Scientist: The target is a eukaryotic cyclin-dependent kinases regulatory subunit: MSASPHDFYYSNKYSDDRYEYRHVHVPKDLVRLIPKDRLMSEKEWRSLGIQQSQGWVHYMIHTPERHVLLFRRPLKDIICDEKNGSVKEQVN

The starting binder is a nanobody: QLQLVESGGGLVQPGGSLRLSCEASGFTDNIIETGWYRQAPGKQRELVAFIFESGSTGYADSVKGRFTISRDNAKNTVYLQMNSLRPEDTAIYYCATVVALDPDLEDIKEYWGKGTPVTVSS

This is the structural model for those sequences.
Amino acid sequence: MSASPHDFYYSNKYSDDRYEYRHVHVPKDLVRLIPKDRLMSEKEWRSLGIQQSQGWVHYMIHTPERHVLLFRRPLKDIICDEKNGSVKEQVN
Amino acid sequence: QLQLVESGGGLVQPGGSLRLSCEASGFTDNIIETGWYRQAPGKQRELVAFIFESGSTGYADSVKGRFTISRDNAKNTVYLQMNSLRPEDTAIYYCATVVALDPDLEDIKEYWGKGTPVTVSS
């Protein structure tokens, strides 16, 4: 799937006792590619152009803002990540 | 341009309350998210609470049930009501906004306030 080279906004992470969470604002011209009625697989949201480390799961549909994807991952997988070139956002 | 000014920080006893304000001025069209962050000495800055344009909110687990984010659109102000404060809430608190500068081109930019210090100690 070919997508325009727009800026994604990646939130800082927040957590509970089992998961860390992040949300991503997807460029408006890509919103039509987000399924309305099901969660996206990892291959699907990577094909939109989202670049983040392994273990993130699209876990909830955020109906009030269709351009916002809500992600979580188990806290034990945190070690896998800083290689993704998340230049715009993820600061750790 | 867009400017953010935080206020409402200060010294408070454990169990007390503070209300932080983040007033936006200037070119405030197309704000899509406002968040409160905090940074304690020697720690990384963390997202504490956020509010989307729709009014939907989210919170870090460490503050759920004690902090409430809200917005007054007439005043272009986002608030953080902090109740049941604990010494570990001591930090500099920052407001940040996420703005879609041109919705048709999807340029997204983040603006930050200068921070307001909160100290919780007996």
């Amino acid at each position: 799937m070919s997508a325009s080279p727009h800026d994604f906004y990646y939130s800082n992470k927040y957590s509970d006792d089992r998961y860390e969470y992040r949300h991503v604002h997807v460029p408006k011209d890509l919103v039509r590619l987000i399924p309305k009625d099901r969660l996206m697989s990892e291959k699907e949201w990577r094909s939109l152009g989202i670049q983040q480390s392994q273990g993130w799961v699209h876990y909830m549909i955020h109906t009030p803002e269709r351009h916002v994807l809500l992600f979580r991952r188990p806290l034990k997988d945190i070690i896998c990540d800083e290689k993704n070139g998340s230049v715009k956002e993820q600061v750790n | 341009q867009l400017q953010l000014v935080e206020s409402g920080g200060g010294l408070v006893q454990p169990g007390g309350s503070l209300r932080l304000s983040c007033e936006a001025s200037g070119f405030t069209d197309n704000i899509i998210e406002t968040g409160w962050y905090r940074q304690a000495p020697g720690k990384q800055r963390e997202l504490v609470a956020f509010i989307f344009e729709s009014g939907s909110t989210g919170y870090a687990d460490s503050v759920k049930g004690r902090f409430t984010i809200s917005r007054d659109n007439a005043k272009n102000t986002v608030y953080l009501q902090m109740n049941s404060l604990r010494p570990e809430d001591t930090a500099i608190y920052y407001c940040a906004t996420v703005v879609a500068l041109d919705p048709d081109l999807e340029d997204i930019k983040e603006y930050w306030g200068k921070g307001t210090p909160v100290t919780v100690s007996s």

Where does it sit?

Colleague: Across strands and loops of the target. Binder F50 and F52 lie against target H23, with F52 also reaching H25, H62, E65 and V68. Framework residues meet target N12, Y14, S15 and D16, and CDR3 covers target Y9. Numbering runs sequentially along each chain, without an antibody scheme. All structures and outcomes here are computed predictions, with no assay behind them.

Scientist: Binder S56 in CDR2 only grazes target H62 and P64. What does S56->G do?

Colleague: It ranks far lower than the start, and the binder is no longer placed reliably. Glycine may make the loop too flexible.

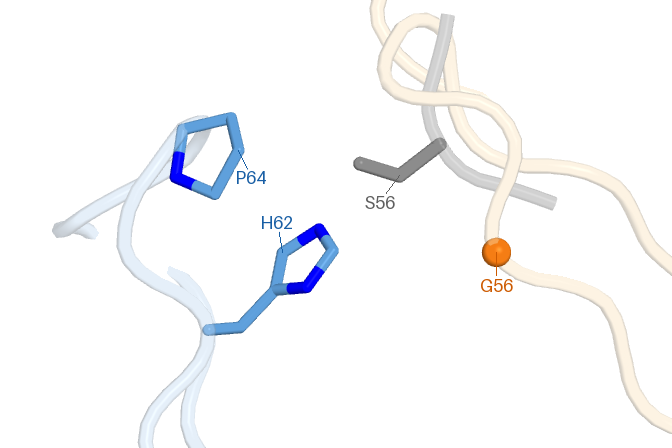
Binder S56->G near target H62 and P64, with the old side chain gray, the new residue orange and the target blue. In every panel, a dashed line is a polar contact in that particular model; the text follows the consensus of the predictions, so the two can differ.

Scientist: And V98->F, where the CDR3 valine rests against target Y9?

Colleague: That is predicted to be strongly deleterious. No dependable pose emerges, perhaps because a phenyl ring needs more room than this spot offers.

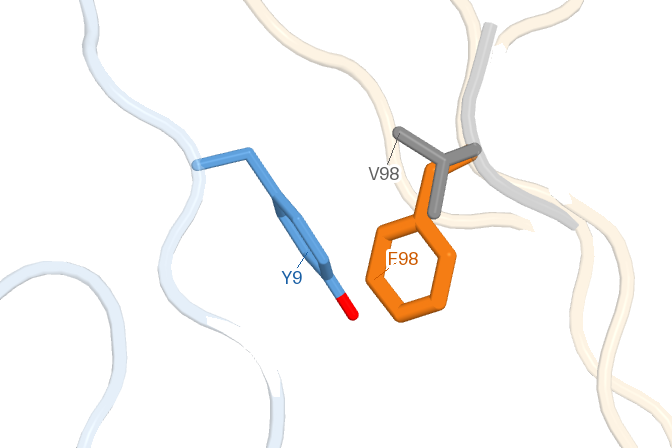
Binder V98->F overlaid on the earlier pose, beside target Y9.

Scientist: Binder E106, also in CDR3, brushes target H6, D7, P27 and D29. How does E106->G fare?

Colleague: It comes out far behind the start, with an uncertain pose. Removing an acid near two target aspartates might be expected to help, so I suspect the cost lies in losing the side chain or loosening the backbone.

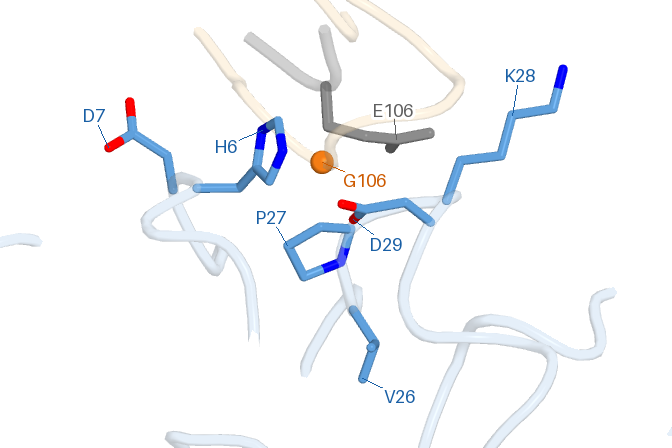
Binder E106->G overlaid on the earlier pose, with target H6, D7 and V26 through D29.

Scientist: Binder E110 lies against target Y9 and hydrogen-bonds to it. What about E110->N?

Colleague: The modelled interface deteriorates sharply, leaving no trustworthy contacts to read. Asparagine is shorter and uncharged, and may not reach the tyrosine.

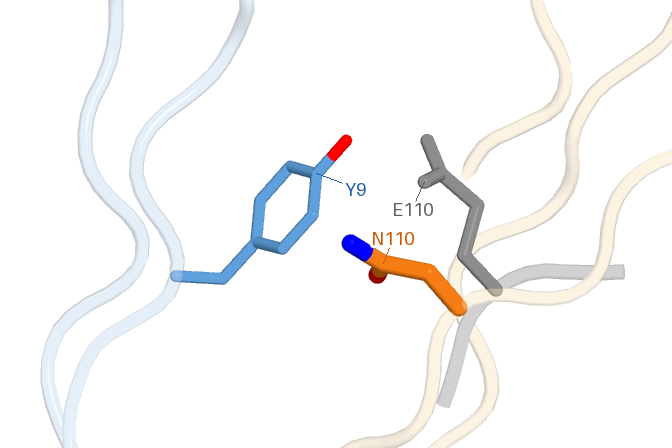
Binder E110->N beside target Y9.

Scientist: What happens with L105->H? That binder leucine has no consistent target contact.

Colleague: It ranks lower than the start, without a clear pose. The starting contacts don't explain why.

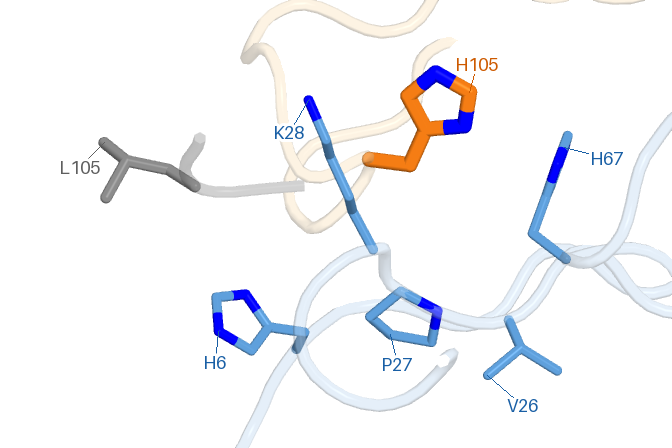
Binder L105->H overlaid on the earlier pose, with target H6, V26, P27, K28 and H67.

Scientist: Back at binder S56, on the fringe of target H62 and P64, what does S56->N give?

Colleague: A mutant predicted to bind more weakly, though the drop is smaller than with glycine. Its placement is uncertain. Since both smaller and larger residues lose, serine may suit the loop's shape.

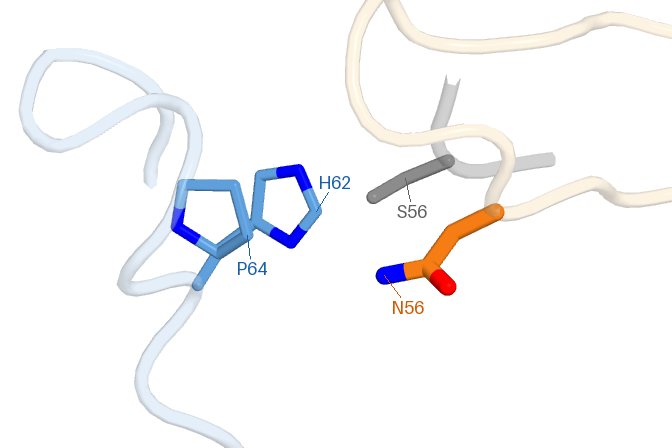
Binder S56->N near target H62 and P64.

Scientist: Binder S54 hydrogen-bonds to target E65 through both backbone and side chain. How about S54->Y?

Colleague: It falls far behind in the prediction, with no settled pose. Tyrosine keeps a hydroxyl, but probably holds it much too far out to replace serine's.

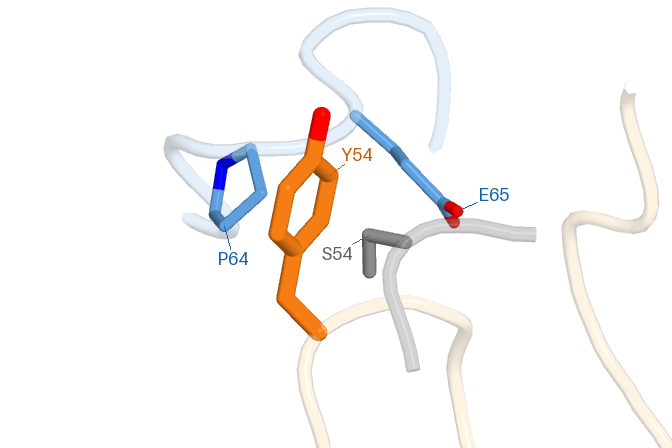
Binder S54->Y near target P64 and E65.

Scientist: And E106->L, replacing the binder glutamate that skims target H6, D7, P27 and D29?

Colleague: It ranks higher than the start and becomes the best design so far. Binder L106 packs against target P27. Leucine plausibly removes an unwelcome negative charge while, unlike glycine, offering a nonpolar surface to the proline ring.

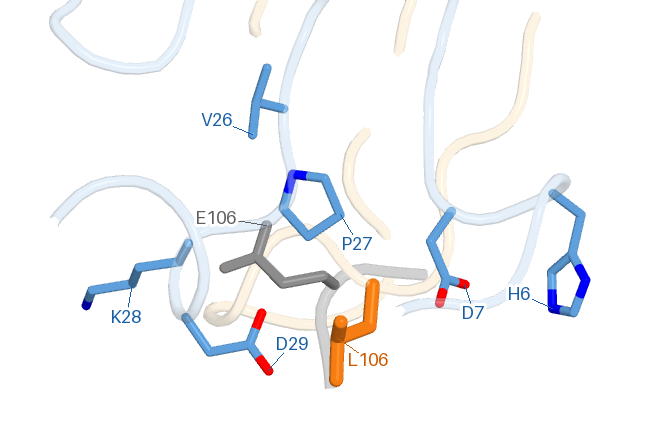
Binder E106->L with target H6, D7 and V26 through D29.

Scientist: With L106 carried forward, binder S56 still lightly touches target H62 and P64. What does S56->G do here?

Colleague: It ranks far below the best design so far, and cannot be placed with confidence. The CDR3 substitution apparently doesn't relieve CDR2's need for serine.

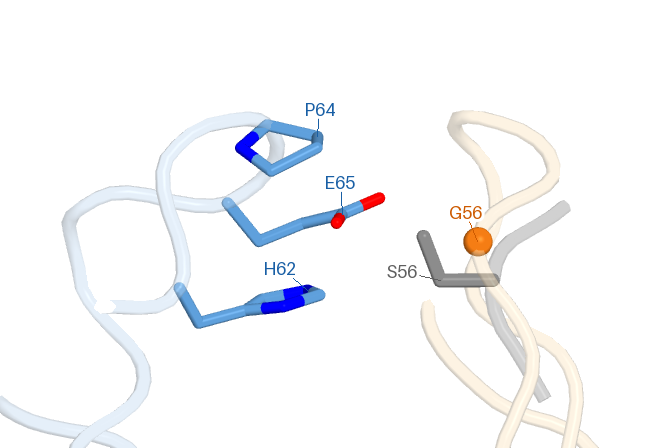
Binder S56->G near target H62, P64 and E65.

Scientist: Binder D104 shares a backbone-to-backbone hydrogen bond with target K28. What about D104->P?

Colleague: The prediction is strongly deleterious, with no reliable pose. Proline lacks an amide hydrogen and restricts backbone angles, either of which could upset that pairing.

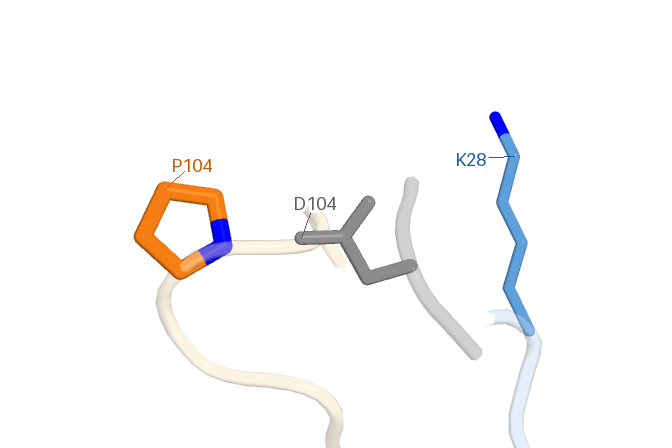
Binder D104->P overlaid on the earlier pose, beside target K28.

Scientist: How does V98->R fare, at the binder valine touching target Y9?

Colleague: It comes out far behind, and its contacts are unresolved. Arginine and phenylalanine differ chemically but are both much larger than valine, which suggests a size limit.

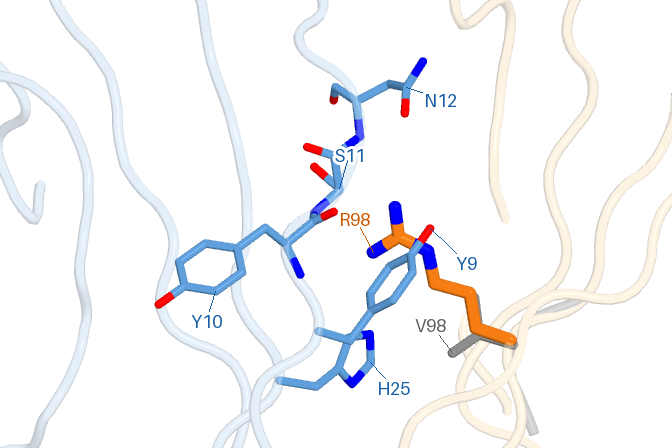
Binder V98->R overlaid on the earlier pose, with target Y9 through N12 and H25.

Scientist: In CDR1, binder E33 hydrogen-bonds to target H23 and H25 and leans on H23. And E33->L?

Colleague: That mutant is predicted to bind much more weakly and has no convincing pose. Leucine's side chain cannot accept hydrogen bonds, so both histidines probably lose their partner.

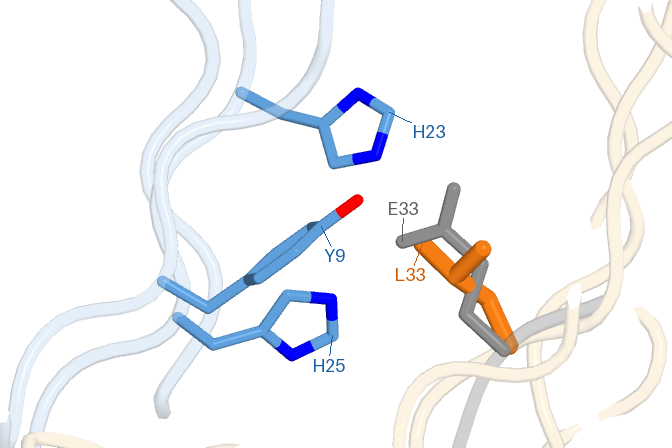
Binder E33->L overlaid on the earlier pose, with target Y9, H23 and H25.

Scientist: What does D104->N do, where the binder backbone pairs with target K28?

Colleague: It is predicted to be beneficial, so N104 joins L106 in the best design so far. The same backbone bond remains, so the contacts don't explain the gain. Shedding a negative charge from an acidic loop near target D29 may help.

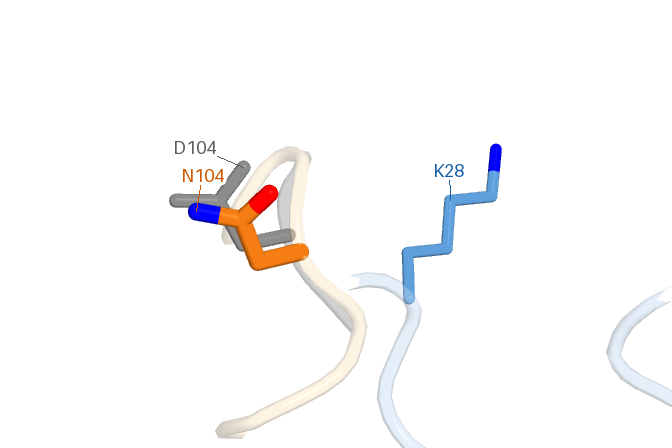
Binder D104->N beside target K28.

Scientist: And E110->W, at the binder glutamate that contacts and hydrogen-bonds to target Y9?

Colleague: It ranks far lower, with the pose in doubt. Neither a short amide nor a large ring stands in for glutamate, suggesting that its reach and carboxylate matter.

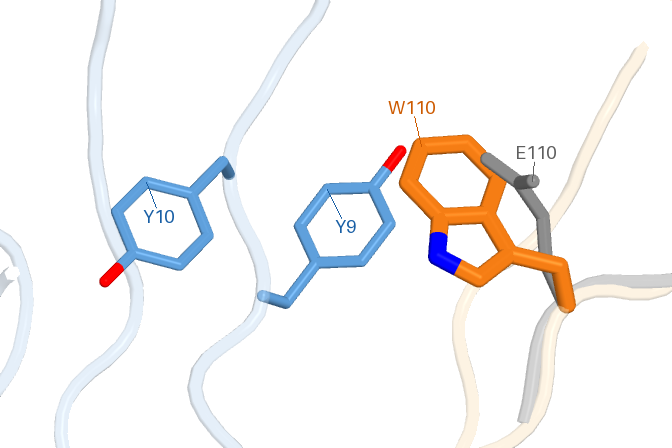
Binder E110->W overlaid on the earlier pose, with target Y9 and Y10.

Scientist: Binder L106 sits against target P27. What happens with L106->Y?

Colleague: The modelled interface improves, and Y106 is kept alongside N104. The tyrosine packs against target H6, P27 and D29 and hydrogen-bonds to D29. Its ring likely extends the packing leucine offers, while its hydroxyl suits an aspartate that glutamate would repel.

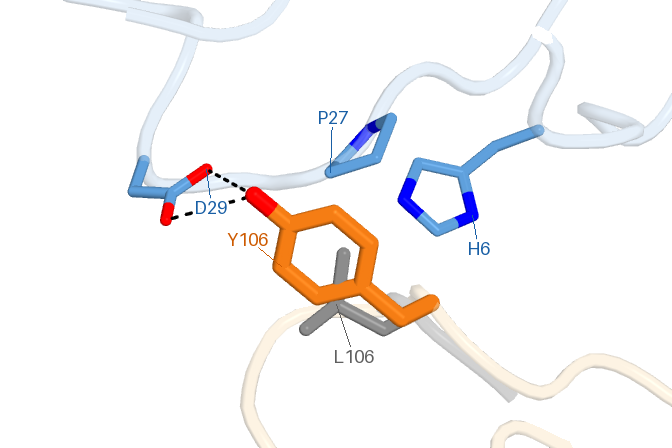
Binder L106->Y with target H6, P27 and D29.

Scientist: Binder F52 nestles among target H23, H25, H62, E65 and V68. How about F52->Y?

Colleague: It comes out far behind the best design so far, without a dependable pose. The only addition is a hydroxyl, which may be crowded or lack a partner in this enclosed spot.

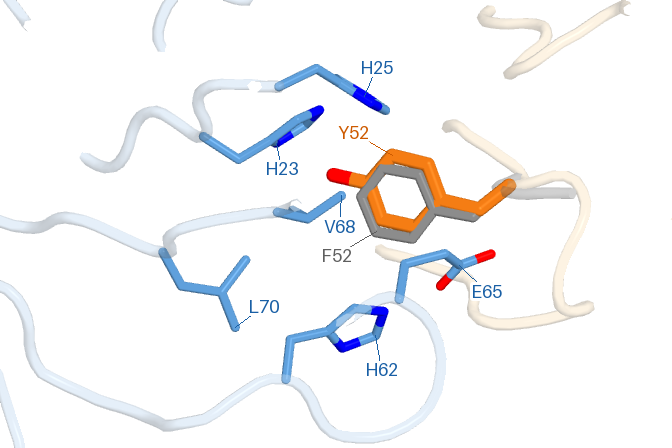
Binder F52->Y overlaid on the earlier pose, with target H23, H25, H62, E65, V68 and L70.

Scientist: With N104 and Y106 present, what does E33->L do to the binder glutamate bonded to target H23 and H25?

Colleague: Again the modelled interface deteriorates badly, and placement is uncertain. The added CDR3 contacts seem unable to make up for those hydrogen bonds.

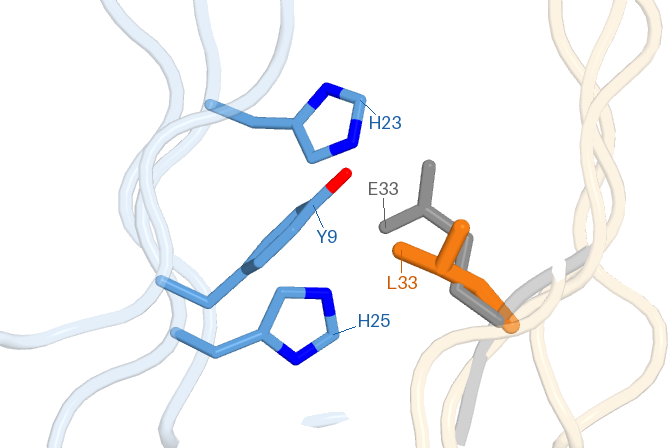
Binder E33->L overlaid on the earlier pose, near target Y9, H23 and H25.

Scientist: And S56->G in this background, where the binder serine grazes target H62, P64 and E65?

Colleague: It ranks far lower. Binder G56 makes no lasting target contact, but losing such light touches hardly explains so large a drop. An effect on loop shape remains plausible.

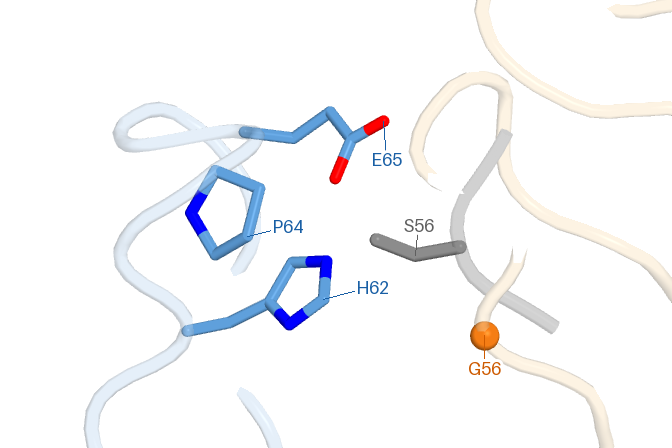
Binder S56->G with target H62, P64 and E65.

Scientist: Which design ranks highest overall?

Colleague: D104->N/E106->Y, which ranks far above the start and has a confidently predicted interface. In it, binder L105 also packs against target K28 and H67. Its sequence is: QLQLVESGGGLVQPGGSLRLSCEASGFTDNIIETGWYRQAPGKQRELVAFIFESGSTGYADSVKGRFTISRDNAKNTVYLQMNSLRPEDTAIYYCATVVALDPNLYDIKEYWGKGTPVTVSS

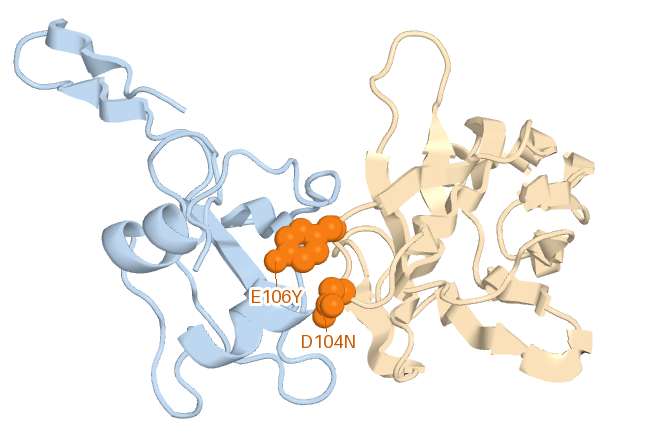
The whole final complex, with the target pale blue, the binder pale orange and the side chains that differ from the start as orange spheres.

Scientist: So what does this target want from a binder?

Colleague: The predictions favor a close fit around target H23, H25 and E65: binder E33 to hydrogen-bond to the histidines, F52 as a plain aromatic ring among them, and a small hydroxyl at binder 54 for the glutamate. Around target Y9, they favor the binder's compact V98 and hydrogen-bonding E110.

Along target P27 to D29, they prefer neutral asparagine at binder 104, keeping the backbone bond, leucine at 105, and at 106 a side chain that packs, best of all tyrosine with its added hydrogen bond. In the binder, they disfavor glycine at 56 or 106, proline at 104, extra bulk at 52, 54, 56 or 98, and loss of the glutamates at 33 and 110.